The surface covered by this minibinder on its target, the HTH-type transcriptional repressor GlcR, was made largely of loops and adjoining helices, with prolines and aliphatic side chains scattered among polar and charged ones. The 69-residue binder lay against it mainly with its second and third helices. All structures here were modeled, and their effects on binding are estimates that no experiment has tested.

Target sequence: MLTAERKRWLLDVLKSEGKLLASDLSKRLGVSEDTVRRDLRELDKAGLLQRVHGGALPRSQTSIDYTEREKESTEAKEEIGEAAARLLRPGEVVAIDGGTTPLAVAEHLPADLALTVVTHSLPAVEVLSGHPKVDCVVVGGRLIKRYRATVGIAAVDAYRMLRPDACVLGAAGVHPVGGVTIFDGEEAEVKRAMVEHAARVIVVVAGEKLGTVAPYLLIPASRITHLVTDPSASEDAVQSLRELGVEVVVA

Starting binder sequence: MEENFRKLTPEEFIDLIEREYEAGRLKTPEERKEMLRIIREWAEANGMSIEEKDYYEILFSEYLYFGKR

Folding the sequences together gives this model.
């Protein structure tokens, strides 16, 4: 089998089966595991999949630019935001992530819900400035315009001092093995600090992001308490997350 | 599950996960949740960093998802 033919077959299997396991593929193709791992490395370098220990997973196709993400899955994000908002309790301190799906949570906080929200998201700050009962604490730092959020050591340090009752966390990909992942390392530093000491971790993602990964790990999937997503989510991914103890809400 | 798991070396602890998986004792959500609790307690007892704790939770998830390392 030609190398190009084998790589195409690997991508077809990834699409149909949702994962690649190097030992299984070695048996099915009749080649060494080193040959499979080399192919996976080349496909990963080309951006066509994401390597993990033991194999490969589907790479997230989420846009990194906030303006482009605003246009993606808008109806789903509204339903996800409404469902996730119902998980928050009066009097809680809640960290709300940057990104368009966490923004939908901020947009759907009931007018009678009294919270303290801590956020580095400029759009979330703008929304919450009009909320009658939310006390909003703005996390400063260096503004990254394409994320419409602050980053850097000031933001990281602010979140390290926080022990929120809940963290509303967005992601580029969520996978039972690959964890909660994003594309940008500078964002990852802030988001890891934001979630580090949260009592509950509420991940909000559109269903197409389930079963995919991006290069930077925020947390293992087992650290998720609630995942709020939409009906387009892969049933296999949902089930695998539930098997780790994650409460999956399909809005 | 063994009560003395806190003193296991990393190699012994990985063997414990593998043994429990192969014996079919990691099939229910309750069994998996208990193993996660054990991983966290073992990591804490051994002074592990957050990164080290994450590594072992991911390794456990790999066993559940792929069936071996």
């Amino acid at each position: 089998m030609l190398t190009a033919e084998r790589k195409r077959w690997l991508l077809d299997v990834l699409k149909s089966e949702g994962k690649l396991l190097a030992s299984d593929l070695s048996k099915r193709l009749g080649v060494s595991e080193d040959t499979v791992r080399r192919d996976l490395r080349e496909l990963d370098k080309a951006g066509l999949l994401q390597r993990v220990h033991g194999g490969a997973l589907p790479r997230s196709q989420t846009s990194i630019d906030y303006t482009e993400r605003e246009k993606e899955s808008t109806e789903a994000k509204e339903e996800i935001g409404e469902a996730a908002a119902r998980l928050l309790r009066p009097g809680e301190v809640v960290a709300i992530d940057g990104g368009t799906t966490p923004l939908a949570v901020a947009e759907h906080l009931p007018a009678d819900l009294a919270l303290t929200v801590v956020t580095h998201s400029l759009p979330a700050v703008e929304v919450l400035s009009g909320h009658p009962k939310v006390d909003c604490v703005v996390v400063g730092g260096r503004l990254i315009k394409r994320y419409r959020a602050t980053v850097g050591i000031a933001a990281v340090d602010a979140y390290r001092m926080l022990r929120p009752d809940a963290c509303v966390l967005g992601a580029a990909g969520v996978h039972p093995v690959g964890g909660v992942t994003i594309f940008d390392g500078e964002e990852a530093e802030v988001k890891r600090a934001m979630v580090e000491h949260a009592a509950r971790v509420i991940v909000v993602v559109a269903g197409e992001k389930l079963g995919t990964v991006a290069p930077y790990l925020l947390i293992p999937a087992s650290r998720i308490t609630h995942l709020v997503t939409d009906p387009s989510a892969s049933e296999d991914a949902v089930q695998s997350l539930r098997e780790l103890g994650v409460e999956v809400v399909v809005a | 599950m063994e009560e003395n798991f806190r003193k296991l070396t990393p190699e012994e602890f990985i063997d414990l996960i593998e043994r429990e998986y192969e014996a079919g004792r990691l099939k229910t959500p309750e069994e998996r949740k208990e193993m996660l609790r054990i991983i966290r307690e073992w990591a804490e007892a051994n002074g592990m960093s957050i990164e080290e704790k994450d590594y072992y939770e991911i390794l456990f998830s790999e066993y559940l998802y792929f069936g071996k390392r």

At the start, the binder's second helix met target Ser222 and Glu243, while its third ran past target Pro220 toward the loops bearing Lys19, His53 and Val177. Each trial put mutations into the parent sequence, meaning the best binder up to that point.

Trial 1 put tryptophan in place of Arg40 and glutamine in place of Glu57. Both old residues hydrogen-bonded to target Ser222, Arg40 reaching its backbone from the second helix and Glu57 approaching from the third. Predicted binding was weaker, and the parent sequence stayed. The variant could not be placed reliably, but disturbing both partners of the serine was a plausible cause.

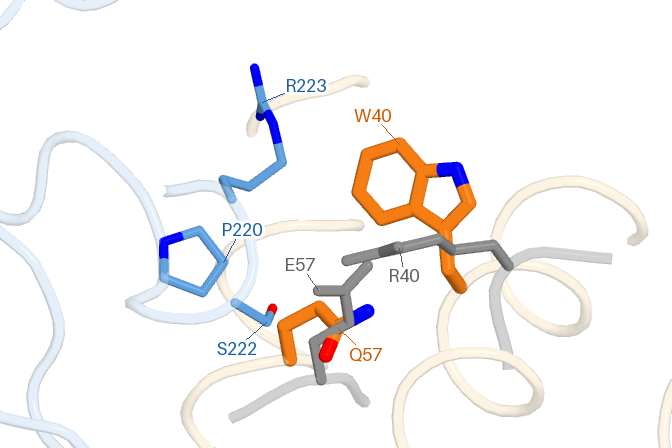
Glutamine in place of Glu57 and tryptophan in place of Arg40 near target Pro220, Ser222 and Arg223, with old side chains gray, new ones orange and target residues blue. In every panel, a dashed line is a polar contact in that particular model; the discussion ignores those that don't recur across predictions.

Trial 2 combined lysine in place of Glu44, which had no lasting target contact, with leucine in place of Phe66, which lay against target Lys19, Leu21 and Val52. Predicted binding was essentially unchanged, and neither mutation was kept. Leucine may have supplied enough hydrophobic surface to stand in for the ring, although its position was uncertain.

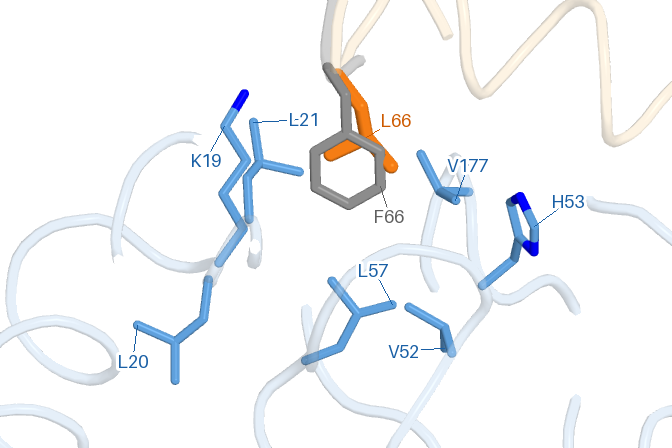
Leucine in place of Phe66, with target Lys19, Leu21 and Val52.

In trial 3, the third helix received asparagine in place of Glu57, the partner of target Ser222, and valine in place of Ser61, which grazed target Pro176, Val177 and Leu244. The pair underperformed in silico and was dropped. No dependable complex emerged; asparagine may have been too short for the hydrogen bond, or branched valine too bulky for its site.

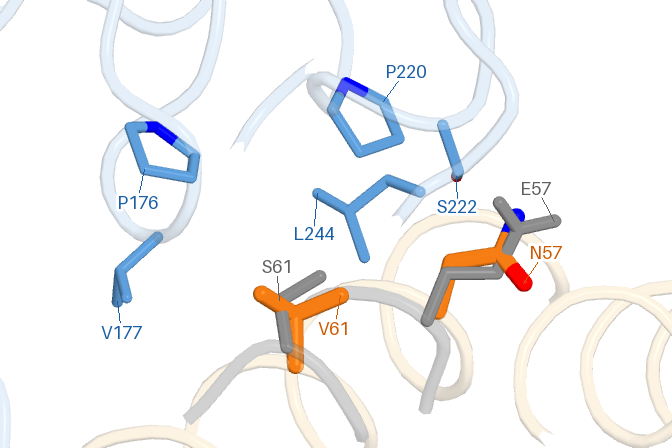
Valine in place of Ser61 and asparagine in place of Glu57, with target Pro176, Val177 and Ser222.

Trial 4 brought lysine in place of Pro29, which brushed target Glu243, and valine in place of Phe66, the ring against target Lys19, Leu21 and Val52. This was computed to be unfavorable, leaving the parent sequence as it was. The geometry was unresolved, but valine may have lacked the reach of phenylalanine or leucine. The lysine could also have contributed.

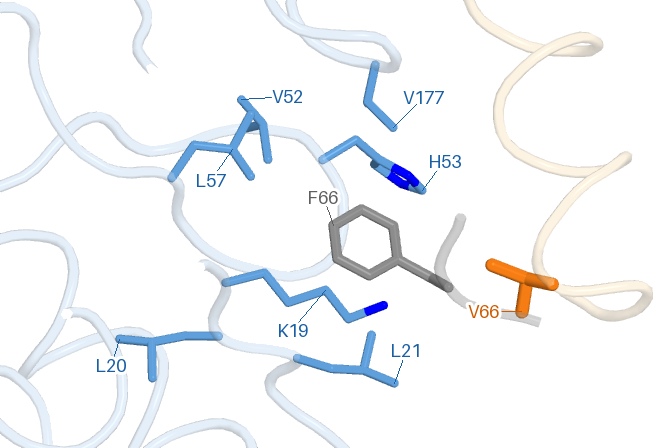
Valine in place of Phe66, superimposed on the parent's pose beside target Lys19, Leu21 and Val52.

Trial 5 tested lysine in place of Arg32, which formed a salt bridge with target Glu243, and asparagine in place of Asp54, which rested on target Pro220. The computed effect was about neutral, so the starting design remained the parent. The new contacts could not be established, but both mutations were conservative, one preserving charge and the other shape.

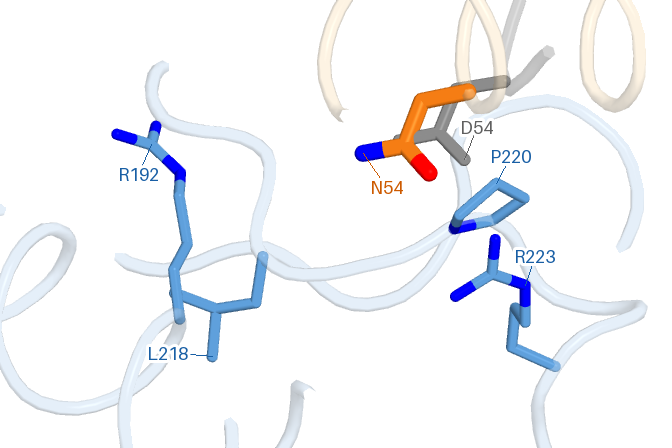
Asparagine in place of Asp54, with target Leu218, Pro220 and Arg223.

Trial 6 put glutamine in place of Pro29, at the fringe of target Glu243, and tyrosine in place of Asp54, on target Pro220. Predicted binding was stronger, and this became the parent sequence. Gln29 hydrogen-bonded to the backbone of target Arg242, and Tyr54 spread across target Ile219, Pro220 and Arg223. Binder Glu57 gained packing against that proline and a salt bridge to that arginine. These additions apparently outweighed binder Ile50 leaving target Glu196 and binder Arg40 nearing the like charge of target Arg223, though neither mutation could be credited alone.

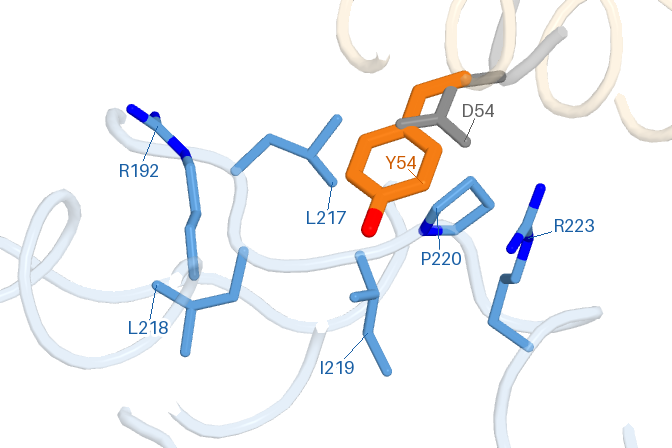
Tyrosine in place of Asp54, with target Ile219, Pro220 and Arg223.

Trial 7 introduced glutamate in place of Arg40, which bonded to the backbone of target Ser222 close to Arg223, and leucine in place of Glu62, which touched target His53 and Val177. The combination was expected to hurt badly and was discarded. It gave no trustworthy pose. Glutamate might seem a better neighbor for an arginine, but it cannot donate a hydrogen bond to a backbone carbonyl, which may have mattered more.

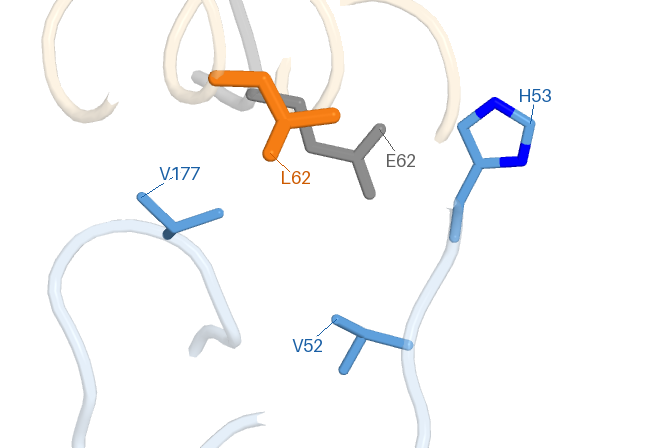
Leucine in place of Glu62, with target Val52, His53 and Val177.

Trial 8 paired asparagine in place of Glu57 with leucine in place of Arg69. The glutamate engaged target Pro220, Ser222 and Arg223, whereas the terminal arginine had no steady partner in this parent. Predicted binding was far weaker, and the parent stood. With no reliable structure, my suspicion fell on position 57, where a shorter, neutral side chain could not keep the salt bridge.

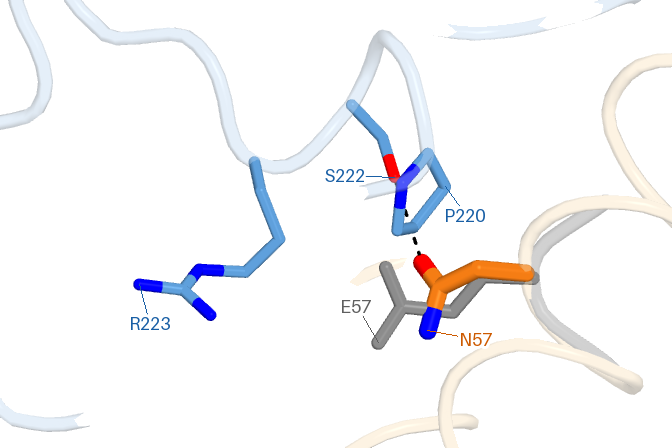
Asparagine in place of Glu57, with target Pro220, Ser222 and Arg223.

Trial 9 used leucine in place of Tyr55, which made no consistent target contact, and glutamine in place of Glu57, the link to target Ser222 and Arg223. This variant underperformed severely in silico and was set aside. Its placement was uncertain. Glutamine keeps glutamate's length, so the result suggested that charge mattered, although losing Tyr55 might have disturbed the binder's own fold.

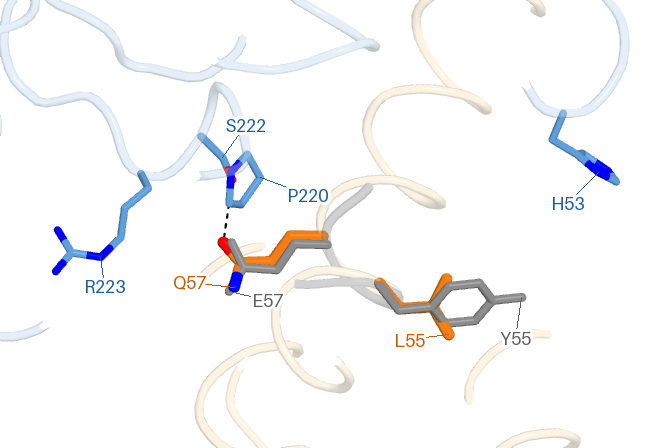
Glutamine in place of Glu57 and leucine in place of Tyr55, with target His53, Ser222 and Arg223.

In trial 10, the mutations were phenylalanine in place of Tyr54, which covered target Ile219, Pro220 and Arg223, and leucine in place of Glu57, which bonded to target Ser222 and Arg223. They were computed to be highly unfavorable and were not retained. No clear binding mode appeared, but removing both a hydroxyl and a carboxylate probably left this partly polar patch poorly matched.

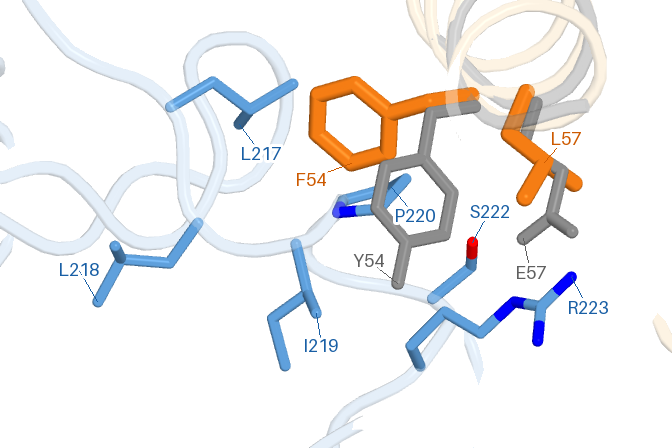
Phenylalanine in place of Tyr54 and leucine in place of Glu57, overlaid on the parent's pose near target Pro220, Ser222 and Arg223.

Trial 11 put threonine in place of Ile50, by then without a steady contact, and phenylalanine in place of Tyr65, which lay on target Lys19, His175 and Val177. The variant outperformed the parent sequence in silico and replaced it. Thr50 hydrogen-bonded to target Glu196. Phe65 kept the tyrosine's neighbors, added target Pro176 and made a backbone hydrogen bond to target Lys19, while binder Glu62 lost touch with target Val177. A hydroxyl facing an acid, a less polar ring against the loop, or both could explain the gain.

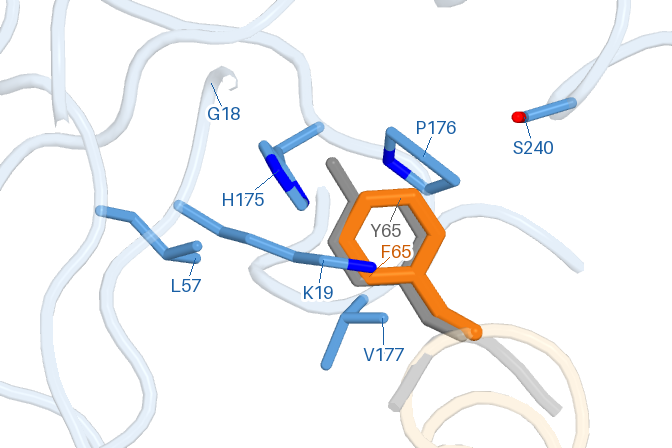
Phenylalanine in place of Tyr65, with target Lys19, His175, Pro176 and Val177.

Trial 12 tried lysine in place of Arg40 and glutamine in place of Glu57, both hydrogen-bonding partners of target Ser222. Predicted binding was much weaker, so the parent was unchanged. The complex was poorly defined, but glutamine would forfeit the salt bridge to target Arg223, and lysine might not reproduce arginine's hydrogen-bond geometry.

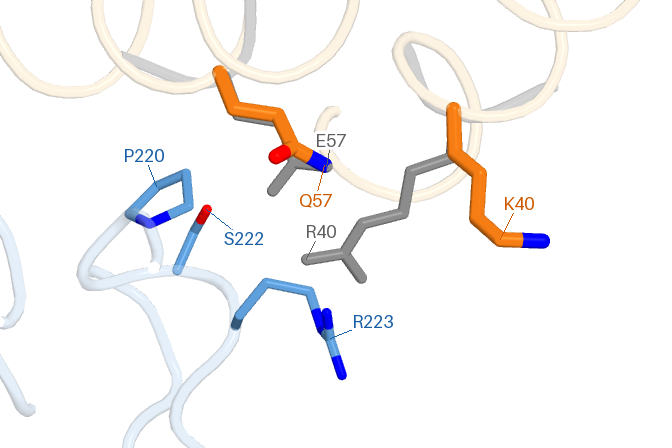
Glutamine in place of Glu57 and lysine in place of Arg40, with target Pro220, Ser222 and Arg223.

Trial 13 altered the second helix, with tyrosine in place of Gln29 and phenylalanine in place of Leu36. Gln29 bonded to the backbone of target Arg242 and touched target Gly245, while Leu36 leaned on target Ser222. The mutations were expected to hurt and were left behind. Tyr29 kept the glycine contact but lost the hydrogen bond. Phe36 reached target Leu244 as well as Ser222, and binder Glu62 regained target Val177, yet the added packing apparently did not compensate.

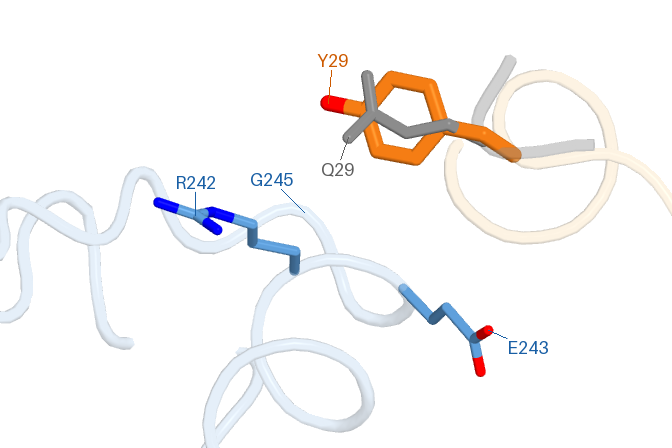
Tyrosine in place of Gln29, with target Arg242, Glu243 and Gly245.

Trial 14 combined tryptophan in place of Arg32, which lay against target Glu243 and bonded to its backbone, with phenylalanine in place of Tyr54, over target Ile219, Pro220 and Arg223. The pair was computed to be strongly unfavorable and was rejected. Without a credible pose, I could not separate crowding by tryptophan from loss of the tyrosine hydroxyl.

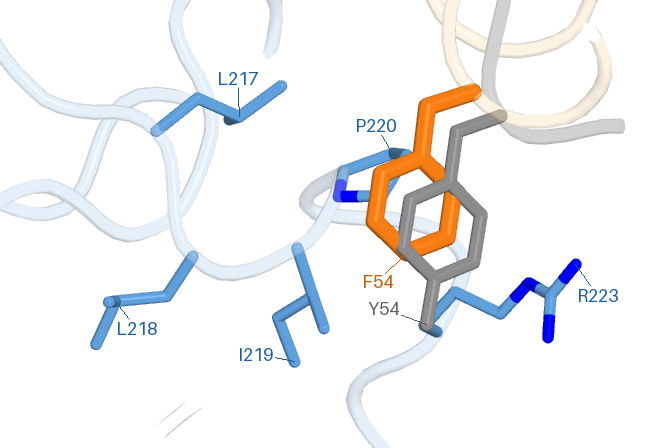
Phenylalanine in place of Tyr54, with target Ile219, Pro220 and Arg223.

Trial 15 put asparagine in place of Arg32, the partner of target Glu243, and isoleucine in place of Leu64, which only skimmed target Leu244. These mutations were expected to help, and both entered the parent sequence. Asn32 kept the hydrogen bond to the target backbone with a smaller side chain, and Ile64 remained a marginal contact. The contacts did not explain the improvement.

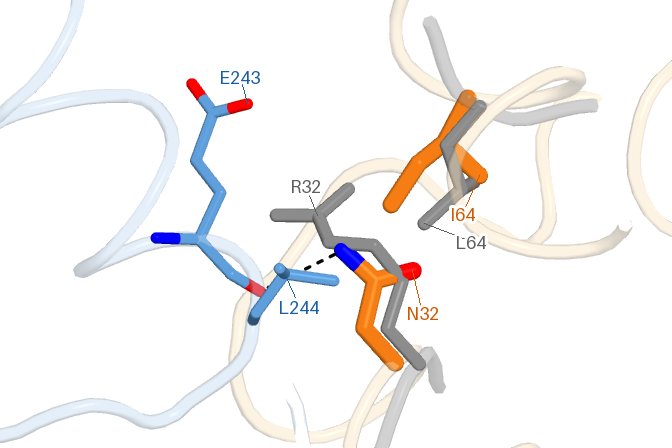
Asparagine in place of Arg32 and isoleucine in place of Leu64, with target Glu243 and Leu244.

Trial 16 introduced alanine in place of Ser61 and methionine in place of Glu62, both of which touched target Val177 in this parent. Predicted binding was stronger, and the pair was carried forward. Both new residues stayed against the valine, and binder Lys68 picked up target Leu21. Nonpolar side chains probably suited the valine better than a hydroxyl and a carboxylate, and alanine may also have steadied the helix.

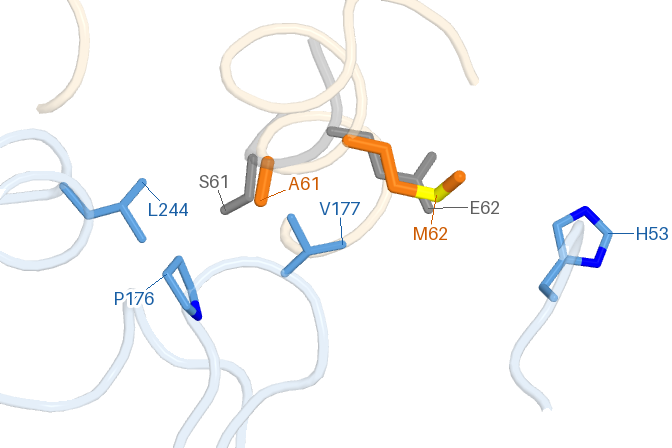
Alanine in place of Ser61 and methionine in place of Glu62, with target His53, Pro176 and Val177.

That variant was the best overall, far outperforming the start in silico, with a confidently modeled interface. It carried Gln29, Asn32, Thr50, Tyr54, Ala61, Met62, Ile64 and Phe65.

Final binder sequence: MEENFRKLTPEEFIDLIEREYEAGRLKTQEENKEMLRIIREWAEANGMSTEEKYYYEILFAMYIFFGKR

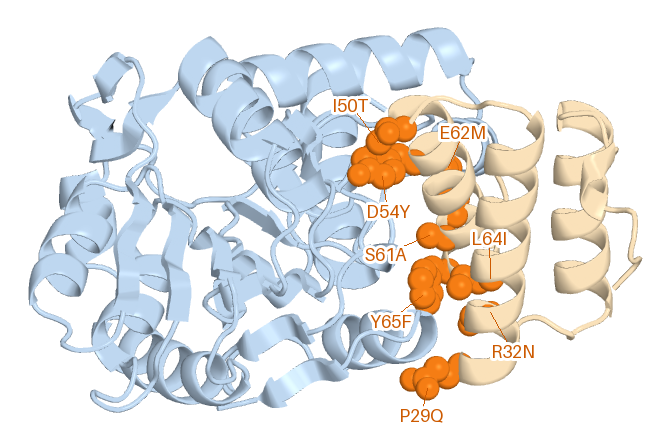
The whole final complex, with the target pale blue, the binder pale orange and side chains that differ from the start as orange spheres.

The predictions favored a binder anchored around target Pro220, Ser222 and Arg223, with glutamate at 57 for a hydrogen bond and salt bridge, arginine at 40 for the target backbone, and tyrosine at 54, supported by the aliphatic Leu36 and Ile58. They favored amides at binder positions 29 and 32 for the backbone of target Arg242 and Glu243. Around target Val177 they favored nonpolar side chains: small at 61, flexible at 62 and aromatic at 65 and 66. In the final model, Phe65 had shifted from target Lys19 toward Leu244, Phe66 covered target Lys19 and Leu21, and Thr50 no longer showed its hydrogen bond.

The changes to avoid were replacing binder Glu57 or Arg40, which accompanied weaker predicted binding every time, and, less certainly, phenylalanine at 54, aromatics at 29, 32 or 36, and valine at 61 or 66. Because the mutations came in pairs, each single-position preference remained an inference.